# Fitting a helical minibinder to a response regulator

The site on this target, a response regulator transcription factor from Bacteroidota, poses a problem of mixed chemistry. Isoleucines and aromatic rings lie among acidic side chains and exposed loop backbone, so a binder that covers the oily surface must also contend with polar groups that are costly to take out of water.

Target sequence: MKKSICIVEDDAGIRDIIGYILEDDSYNVQLCSSAKEFNAIISVSVPDVVVFDIMLPDGNGIELCKEMKDRGNTSSVPVLLMSAHSRPDEAMESGCADAFISKPFDIDYFKDKVTSYLAG

Starting minibinder, 66 residues: PSEEEKKEREEEYEKLEEEIREAIEILRSLKAKLKKNPSEELEEEFKKLKKILKDLQKQLQELKAQ

All structures and binding outcomes here are computer predictions, not measurements. Each round makes one or two replacements in the current lead, the best binder so far.

## The target's helix face and neighboring loop

Round 1. Binder Ile24 rests against target Asp16 and Tyr20, while binder Gln61 touches target Lys103 and hydrogen-bonds to its backbone. Does combining Ile24 to Trp with Gln61 to Ser help or hurt?

Result: It hurts predicted binding badly. The variant cannot be placed reliably, so its contacts are unknown. Crowding by tryptophan or the shorter reach of serine could be responsible.

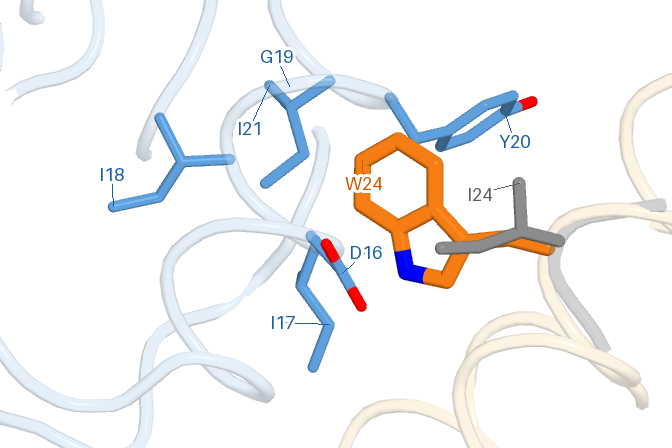
Ile24 to Trp, overlaid on the earlier pose near target Asp16 and Tyr20, with the old side chain gray, the new one orange and target residues blue. Dashes in these pictures mark polar contacts in a single prediction; some don't hold up in repeat predictions, and the text doesn't count them.

Round 2. Binder Glu17 hydrogen-bonds to the backbone of target Gly13. How does predicted affinity change with Glu17 to Asp?

Result: Predicted affinity falls sharply. The shorter side chain loses that bond and sits near target Asp16, where the two negative charges probably repel.

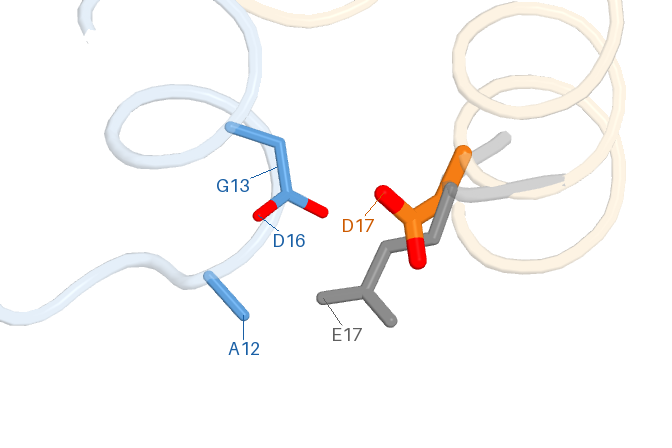
Glu17 to Asp, with target Ala12, Gly13 and Asp16.

Round 3. Binder Lys54 lies along target Pro104, Phe105 and Asp106, forming a salt bridge with the aspartate. Should Lys54 to Gln be considered a gain-of-binding variant?

Result: Yes, it gains predicted binding and becomes the current lead. Gln54 hydrogen-bonds to the backbone of target Phe105 and Ile107 and leans on Ile107. An amide can both donate and accept hydrogen bonds, which likely suits this exposed backbone well enough to outweigh the lost salt bridge.

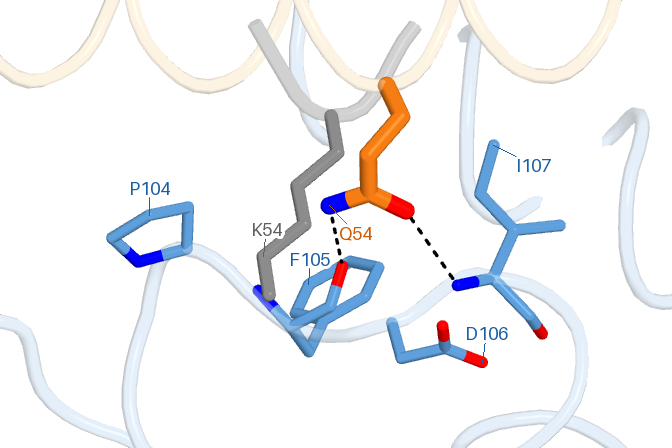
Lys54 to Gln, beside target Pro104 through Ile107.

Round 4. Binder Tyr13 lies against target Asp11, hydrogen-bonding to it and to the backbone of target Gly13. Would Tyr13 to Ile be preferred over the current lead?

Result: No; neither is predicted to bind better, so tyrosine stays. Ile13 makes no lasting target contact, which suggests that the tyrosine's bonds are worth little more than the bonds to water they displace.

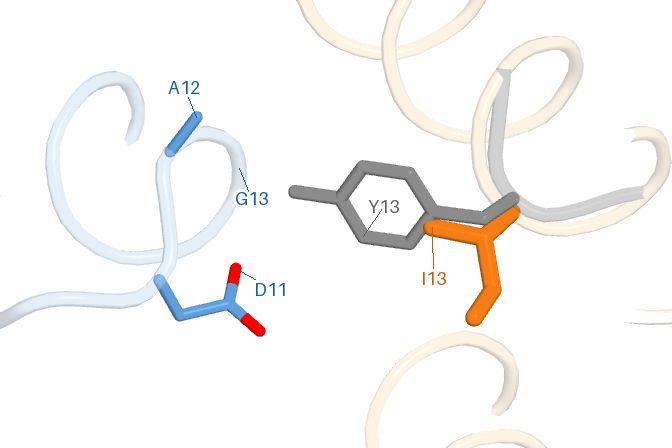
Tyr13 to Ile, with target Asp11, Ala12 and Gly13.

## Around target Ile17 and Tyr20

Round 5. Leu27, on the binder's first helix, meets target Tyr20. Does Leu27 to Tyr help or hurt?

Result: It hurts, with a large predicted loss. Tyr27 still touches target Tyr20, but binder Leu53 loses contact with target Ile17 and Ile107. The larger ring may keep the neighboring helix from settling against the target.

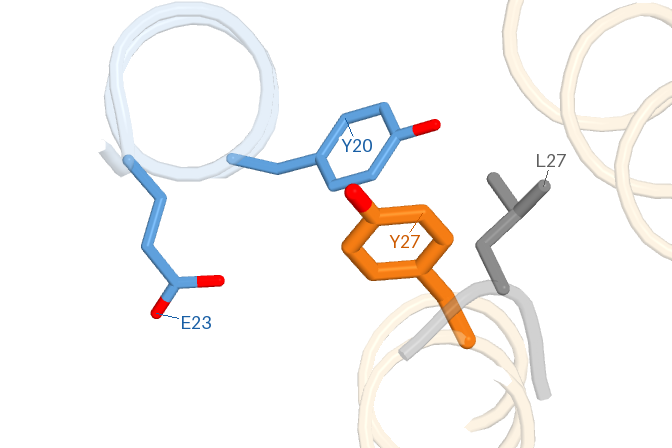
Leu27 to Tyr, near target Tyr20 and Glu23.

Round 6. On the binder's second helix, Leu53 covers target Ile17, Tyr20 and Ile107. Binder Gln57 touches target Ile17, Pro104 and Phe105, hydrogen-bonding to the Phe105 backbone. What happens to predicted affinity with Leu53 to Asn plus Gln57 to Trp?

Result: Predicted affinity drops steeply. The binder shifts, and Asn53 only grazes target Ile107, although Trp57 keeps the backbone bond and reaches target Ile14 and Ile21. Putting a polar group at an oily patch is a plausible cause, but its effect cannot be separated from tryptophan's bulk.

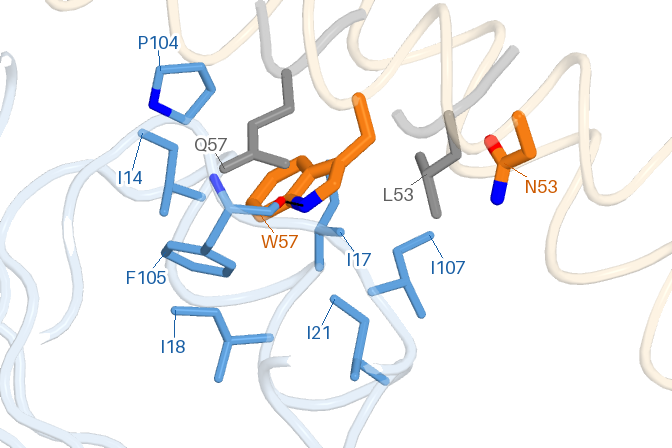
Leu53 to Asn and Gln57 to Trp, among target Ile14, Ile17, Ile21, Phe105 and Ile107.

Round 7. Binder Arg28 lies against target Tyr20 and Glu23, forming a salt bridge with the latter. Is Arg28 to Met a gain-of-binding variant?

Result: No, it is predicted to bind far more weakly. Methionine touches both residues but has no charge to pair with the glutamate, so the salt bridge appears to be what matters.

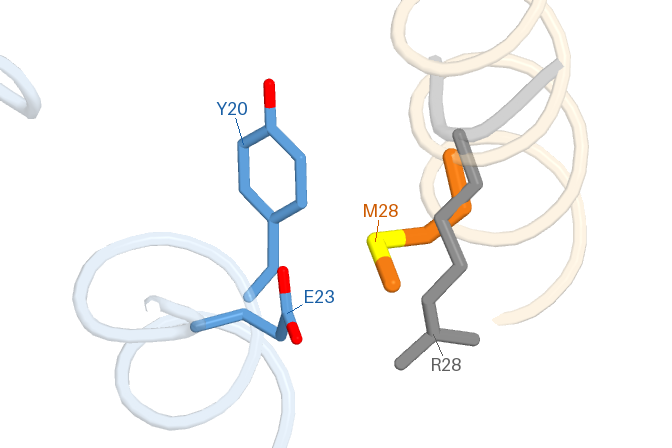
Arg28 to Met, with target Tyr20 and Glu23.

Round 8. Binder Leu53 spans target Ile17, Tyr20 and Ile107. Would Leu53 to Met be preferred for engaging the target?

Result: No, the current lead is expected to bind better. Met53 keeps both isoleucine contacts but loses the tyrosine, and binder Gln54 loses its bonds to the target backbone. Hydrophobicity alone seems insufficient here, and leucine's branched shape may help seat its neighbor.

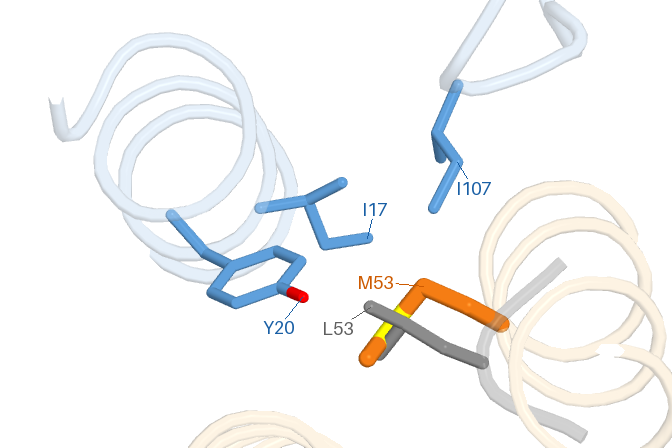
Leu53 to Met, among target Ile17, Tyr20 and Ile107.

## The acidic patch and the target's Pro104 loop

Round 9. Binder Ile24 contacts target Asp16 and Tyr20, while binder Lys64 forms a salt bridge with target Asp11, close to the positive target Lys103. Does Ile24 to Leu together with Lys64 to Arg help or hurt?

Result: It hurts predicted binding. Leu24 keeps the same partners, and Arg64 pairs with both target Asp10 and Asp11, while binder Glu17 loses its backbone bond to target Gly13. That bond also disappears harmlessly in round 4, so the contacts offer no clear explanation.

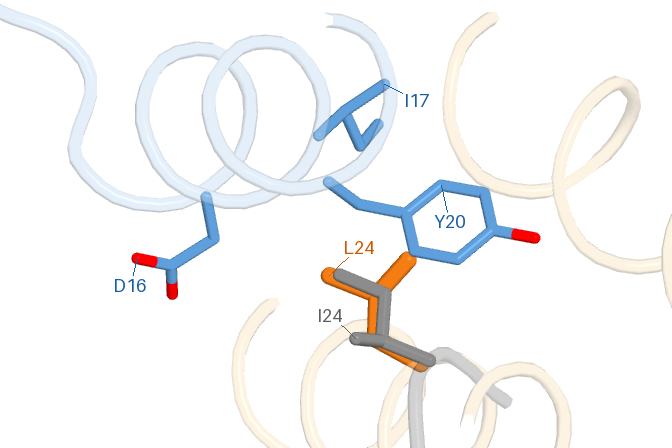
Ile24 to Leu, with target Asp16, Ile17 and Tyr20.

Round 10. Binder Phe46 just brushes target Tyr20, and binder Lys58 rests on target Pro104. How does predicted affinity respond to Phe46 to Met plus Lys58 to Tyr?

Result: Predicted affinity holds steady, and neither replacement is kept. Both new side chains make much the same contacts as before. Elsewhere, a new salt bridge from binder Lys35 to target Asp25 may offset one lost between binder Lys50 and target Asp108.

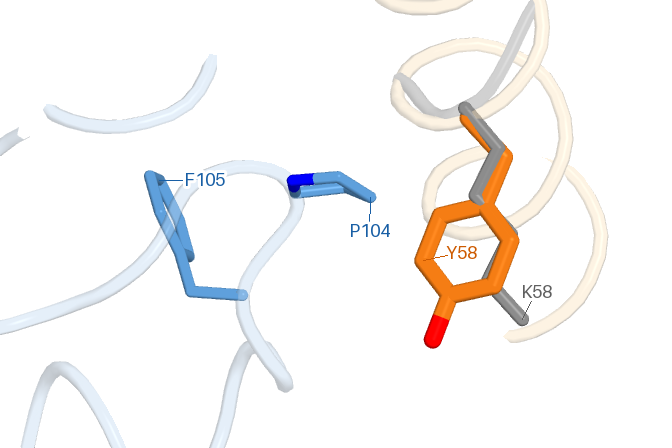
Lys58 to Tyr, beside target Pro104 and Phe105.

Round 11. Binder Glu17 bonds to the backbone of target Gly13 near the negative target Asp16, and binder Gln61 touches target Lys103 and Pro104. Does Glu17 to His with Gln61 to Val count as a gain-of-binding variant?

Result: Yes, predicted binding improves, and both replacements join Gln54 in the current lead. His17 lies against target Ala12 and Gly13 and hydrogen-bonds to Asp16, while Val61 keeps the glutamine's partners. Trading repulsion for a hydrogen bond would fit round 2, but neither replacement is tested alone, so the credit belongs to the pair.

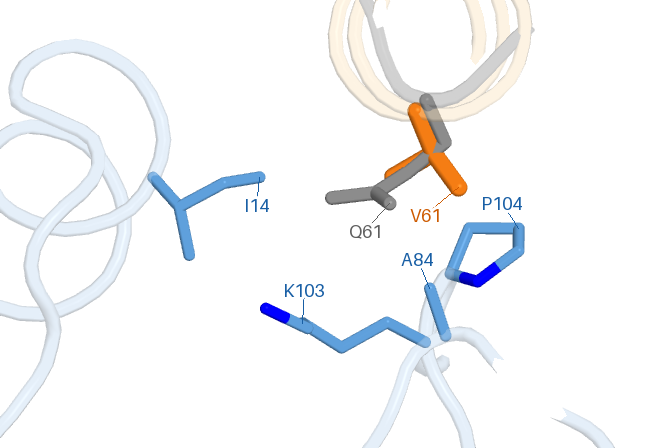
Gln61 to Val, with target Ile14, Ala84, Lys103 and Pro104.

Round 12. Binder Leu60 sits against target Gly13 and Ile14. Would Leu60 to Phe be preferred over the current lead?

Result: No, the current lead has better modelled binding. Phe60 keeps those contacts and extends to target Asp11, while binder Tyr13 loses its bond to the target Gly13 backbone. Since that bond seems dispensable in round 4, crowding or shielding of the aspartate from water is a likelier cause.

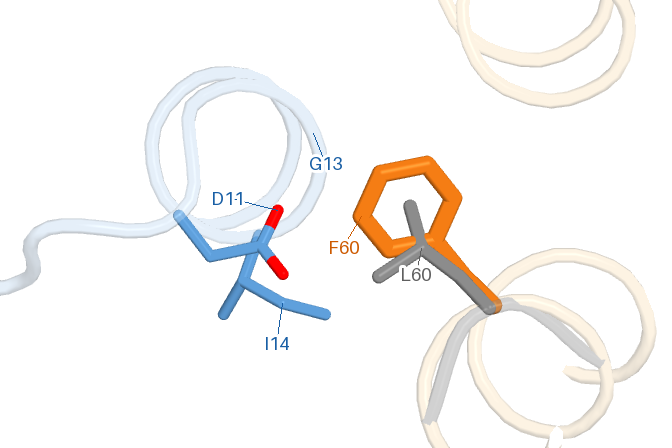
Leu60 to Phe, near target Asp11, Gly13 and Ile14.

Round 13. Binder Lys31 scarcely reaches target Glu23. Binder Gln57 contacts target Ile17, Pro104 and Phe105 and bonds to the Phe105 backbone. Does Lys31 to Arg plus Gln57 to Phe help or hurt?

Result: Neither; predicted binding is about the same, and the pair is not adopted. Arg31 forms a salt bridge with target Glu23. Phe57 gives up the backbone bond but adds contact with target Ile14, so gains and losses may cancel.

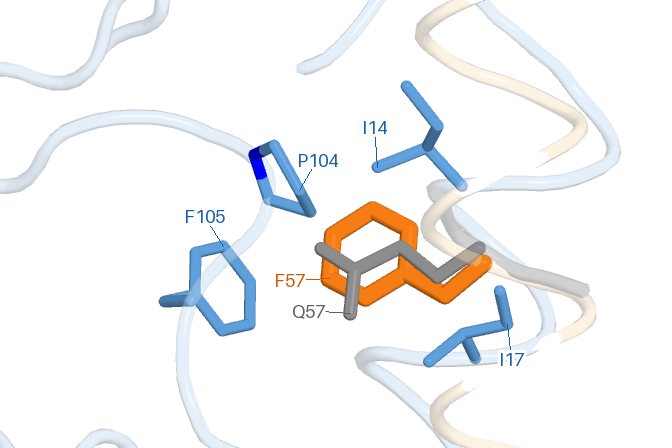
Gln57 to Phe, among target Ile14, Ile17, Pro104 and Phe105.

## Along the binder's first helix

Round 14. Binder Ile20 nestles against target Ile17. What does Ile20 to Trp do to predicted affinity?

Result: Predicted affinity falls a long way, even though Trp20 touches both target Gly13 and Ile17. The contacts alone do not explain this, but the space between the helices may be too tight for a rigid ring.

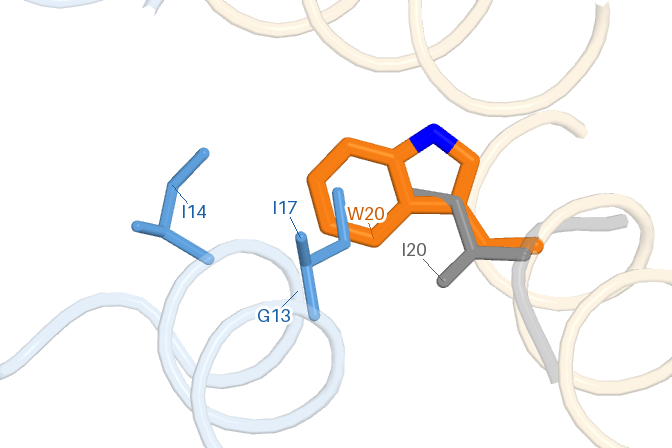
Ile20 to Trp, facing target Gly13, Ile14 and Ile17.

Round 15. Binder Leu27 leans on target Tyr20. Should Leu27 to Phe be considered a gain-of-binding variant?

Result: No, computed binding is much weaker. Phe27 still meets target Tyr20, but binder Leu53 no longer does. Tyrosine fares similarly in round 5, which points to the ring's size or shape more than to the hydroxyl.

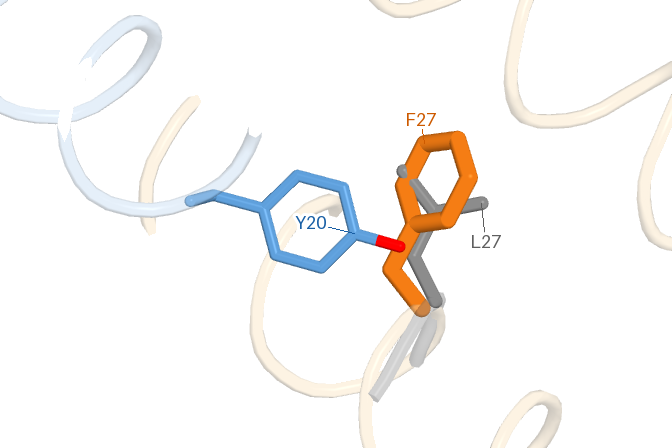
Leu27 to Phe, beside target Tyr20.

Round 16. Binder Lys31 makes only glancing contact with target Glu23. Would Lys31 to Arg, on its own, be preferred over the current lead?

Result: No; the two are expected to bind about equally, and lysine stays. Arg31 again forms a salt bridge with target Glu23, perhaps too exposed to water to add much. Binder Leu53 also loses contact with target Tyr20 here, so that loss alone is unlikely to explain round 15.

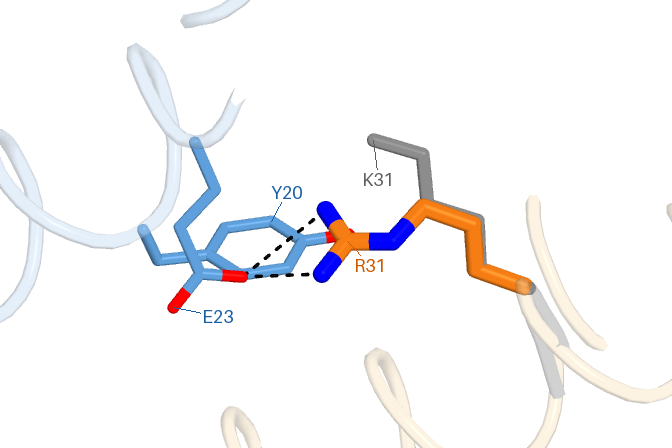
Lys31 to Arg, with target Tyr20 and Glu23.

Round 17. Binder Ile20 makes a hydrophobic contact with target Ile17. Does Ile20 to His help or hurt?

Result: It hurts predicted binding severely. His20 touches target Gly13 and Ile17 and even hydrogen-bonds to the glycine's backbone. As with tryptophan, a flat ring bearing polar nitrogen seems a poor substitute for a compact aliphatic side chain.

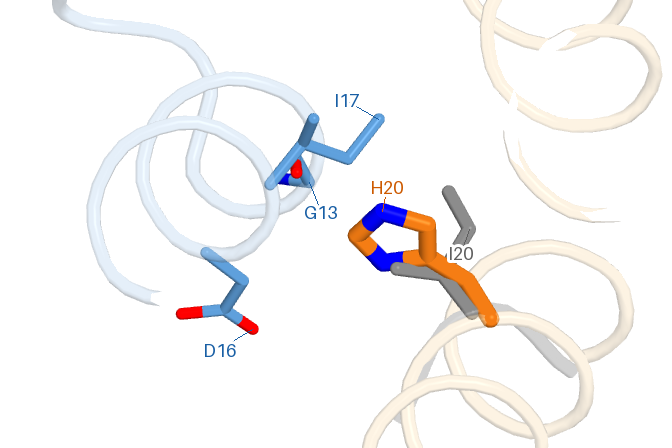
Ile20 to His, near target Gly13, Asp16 and Ile17.

## The rim of the interface

Round 18. Glu10, on the binder's first helix, has no consistent contact with the target. How does predicted affinity change with Glu10 to Gln?

Result: Predicted affinity stays level, and glutamate is retained. Gln10 also finds no partner, so the charge here is probably too remote to matter.

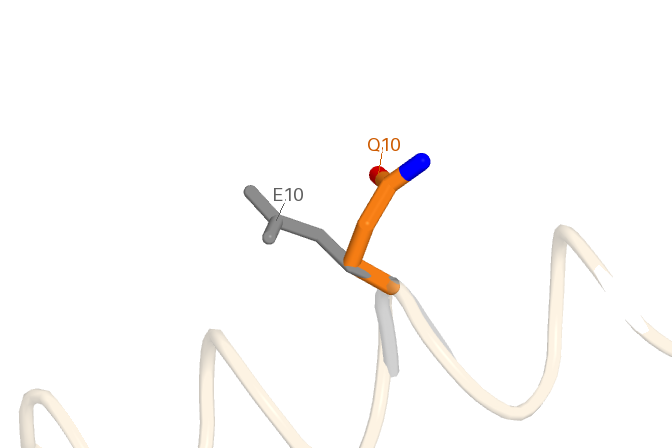
Glu10 to Gln, with no target residue near enough to show.

Round 19. Ala65, near the end of the binder's second helix, makes no lasting target contact. Is Ala65 to Leu a gain-of-binding variant?

Result: No, it is predicted to be neutral and is not kept. Leu65 reaches target Ala84 and His85, but helix ends tend to fray, which may limit the value of these contacts.

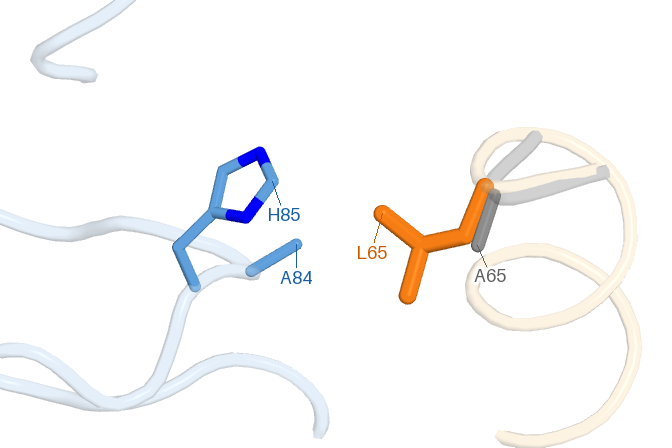
Ala65 to Leu, beside target Ala84 and His85.

## The whole interface

The best design overall comes from round 11. It carries Glu17 to His, Lys54 to Gln and Gln61 to Val, has a confidently modelled interface, and is predicted to bind better than the starting design.

Final sequence: PSEEEKKEREEEYEKLHEEIREAIEILRSLKAKLKKNPSEELEEEFKKLKKILQDLQKQLVELKAQ

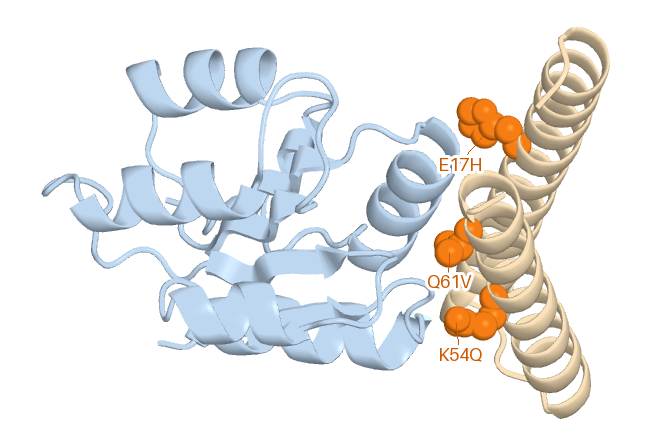
The final complex, with the target pale blue, the binder pale orange and the replaced side chains His17, Gln54 and Val61 as orange spheres.

The predictions favor a core of branched aliphatic side chains. Binder Ile20, Leu27, Leu53 and Leu60 together cover target Ile14, Ile17, Tyr20 and Ile107. Binder Ile24 probably belongs with them, though it is only ever changed alongside another residue.

Around that core, they favor polar groups matched to particular partners: a positive binder Arg28 for target Glu23, and the amide of binder Gln54 for the backbone of target Phe105 and Ile107. Binder His17 and Val61 are favored as a pair, offering a hydrogen bond to target Asp16 and a small hydrophobic surface to target Lys103 and Pro104. Binder position 57 appears to accept glutamine or phenylalanine, and positions 10, 13, 31, 46, 58 and 65 tolerate the replacements tried without clear benefit.

On the binder, the predictions argue against rings at positions 20, 27 and 60, giving up leucine at 53, removing the charge at 28, and placing aspartate at 17. Extra contacts do not reliably raise predicted affinity for this target, and the shape and charge of each side chain appear to matter more.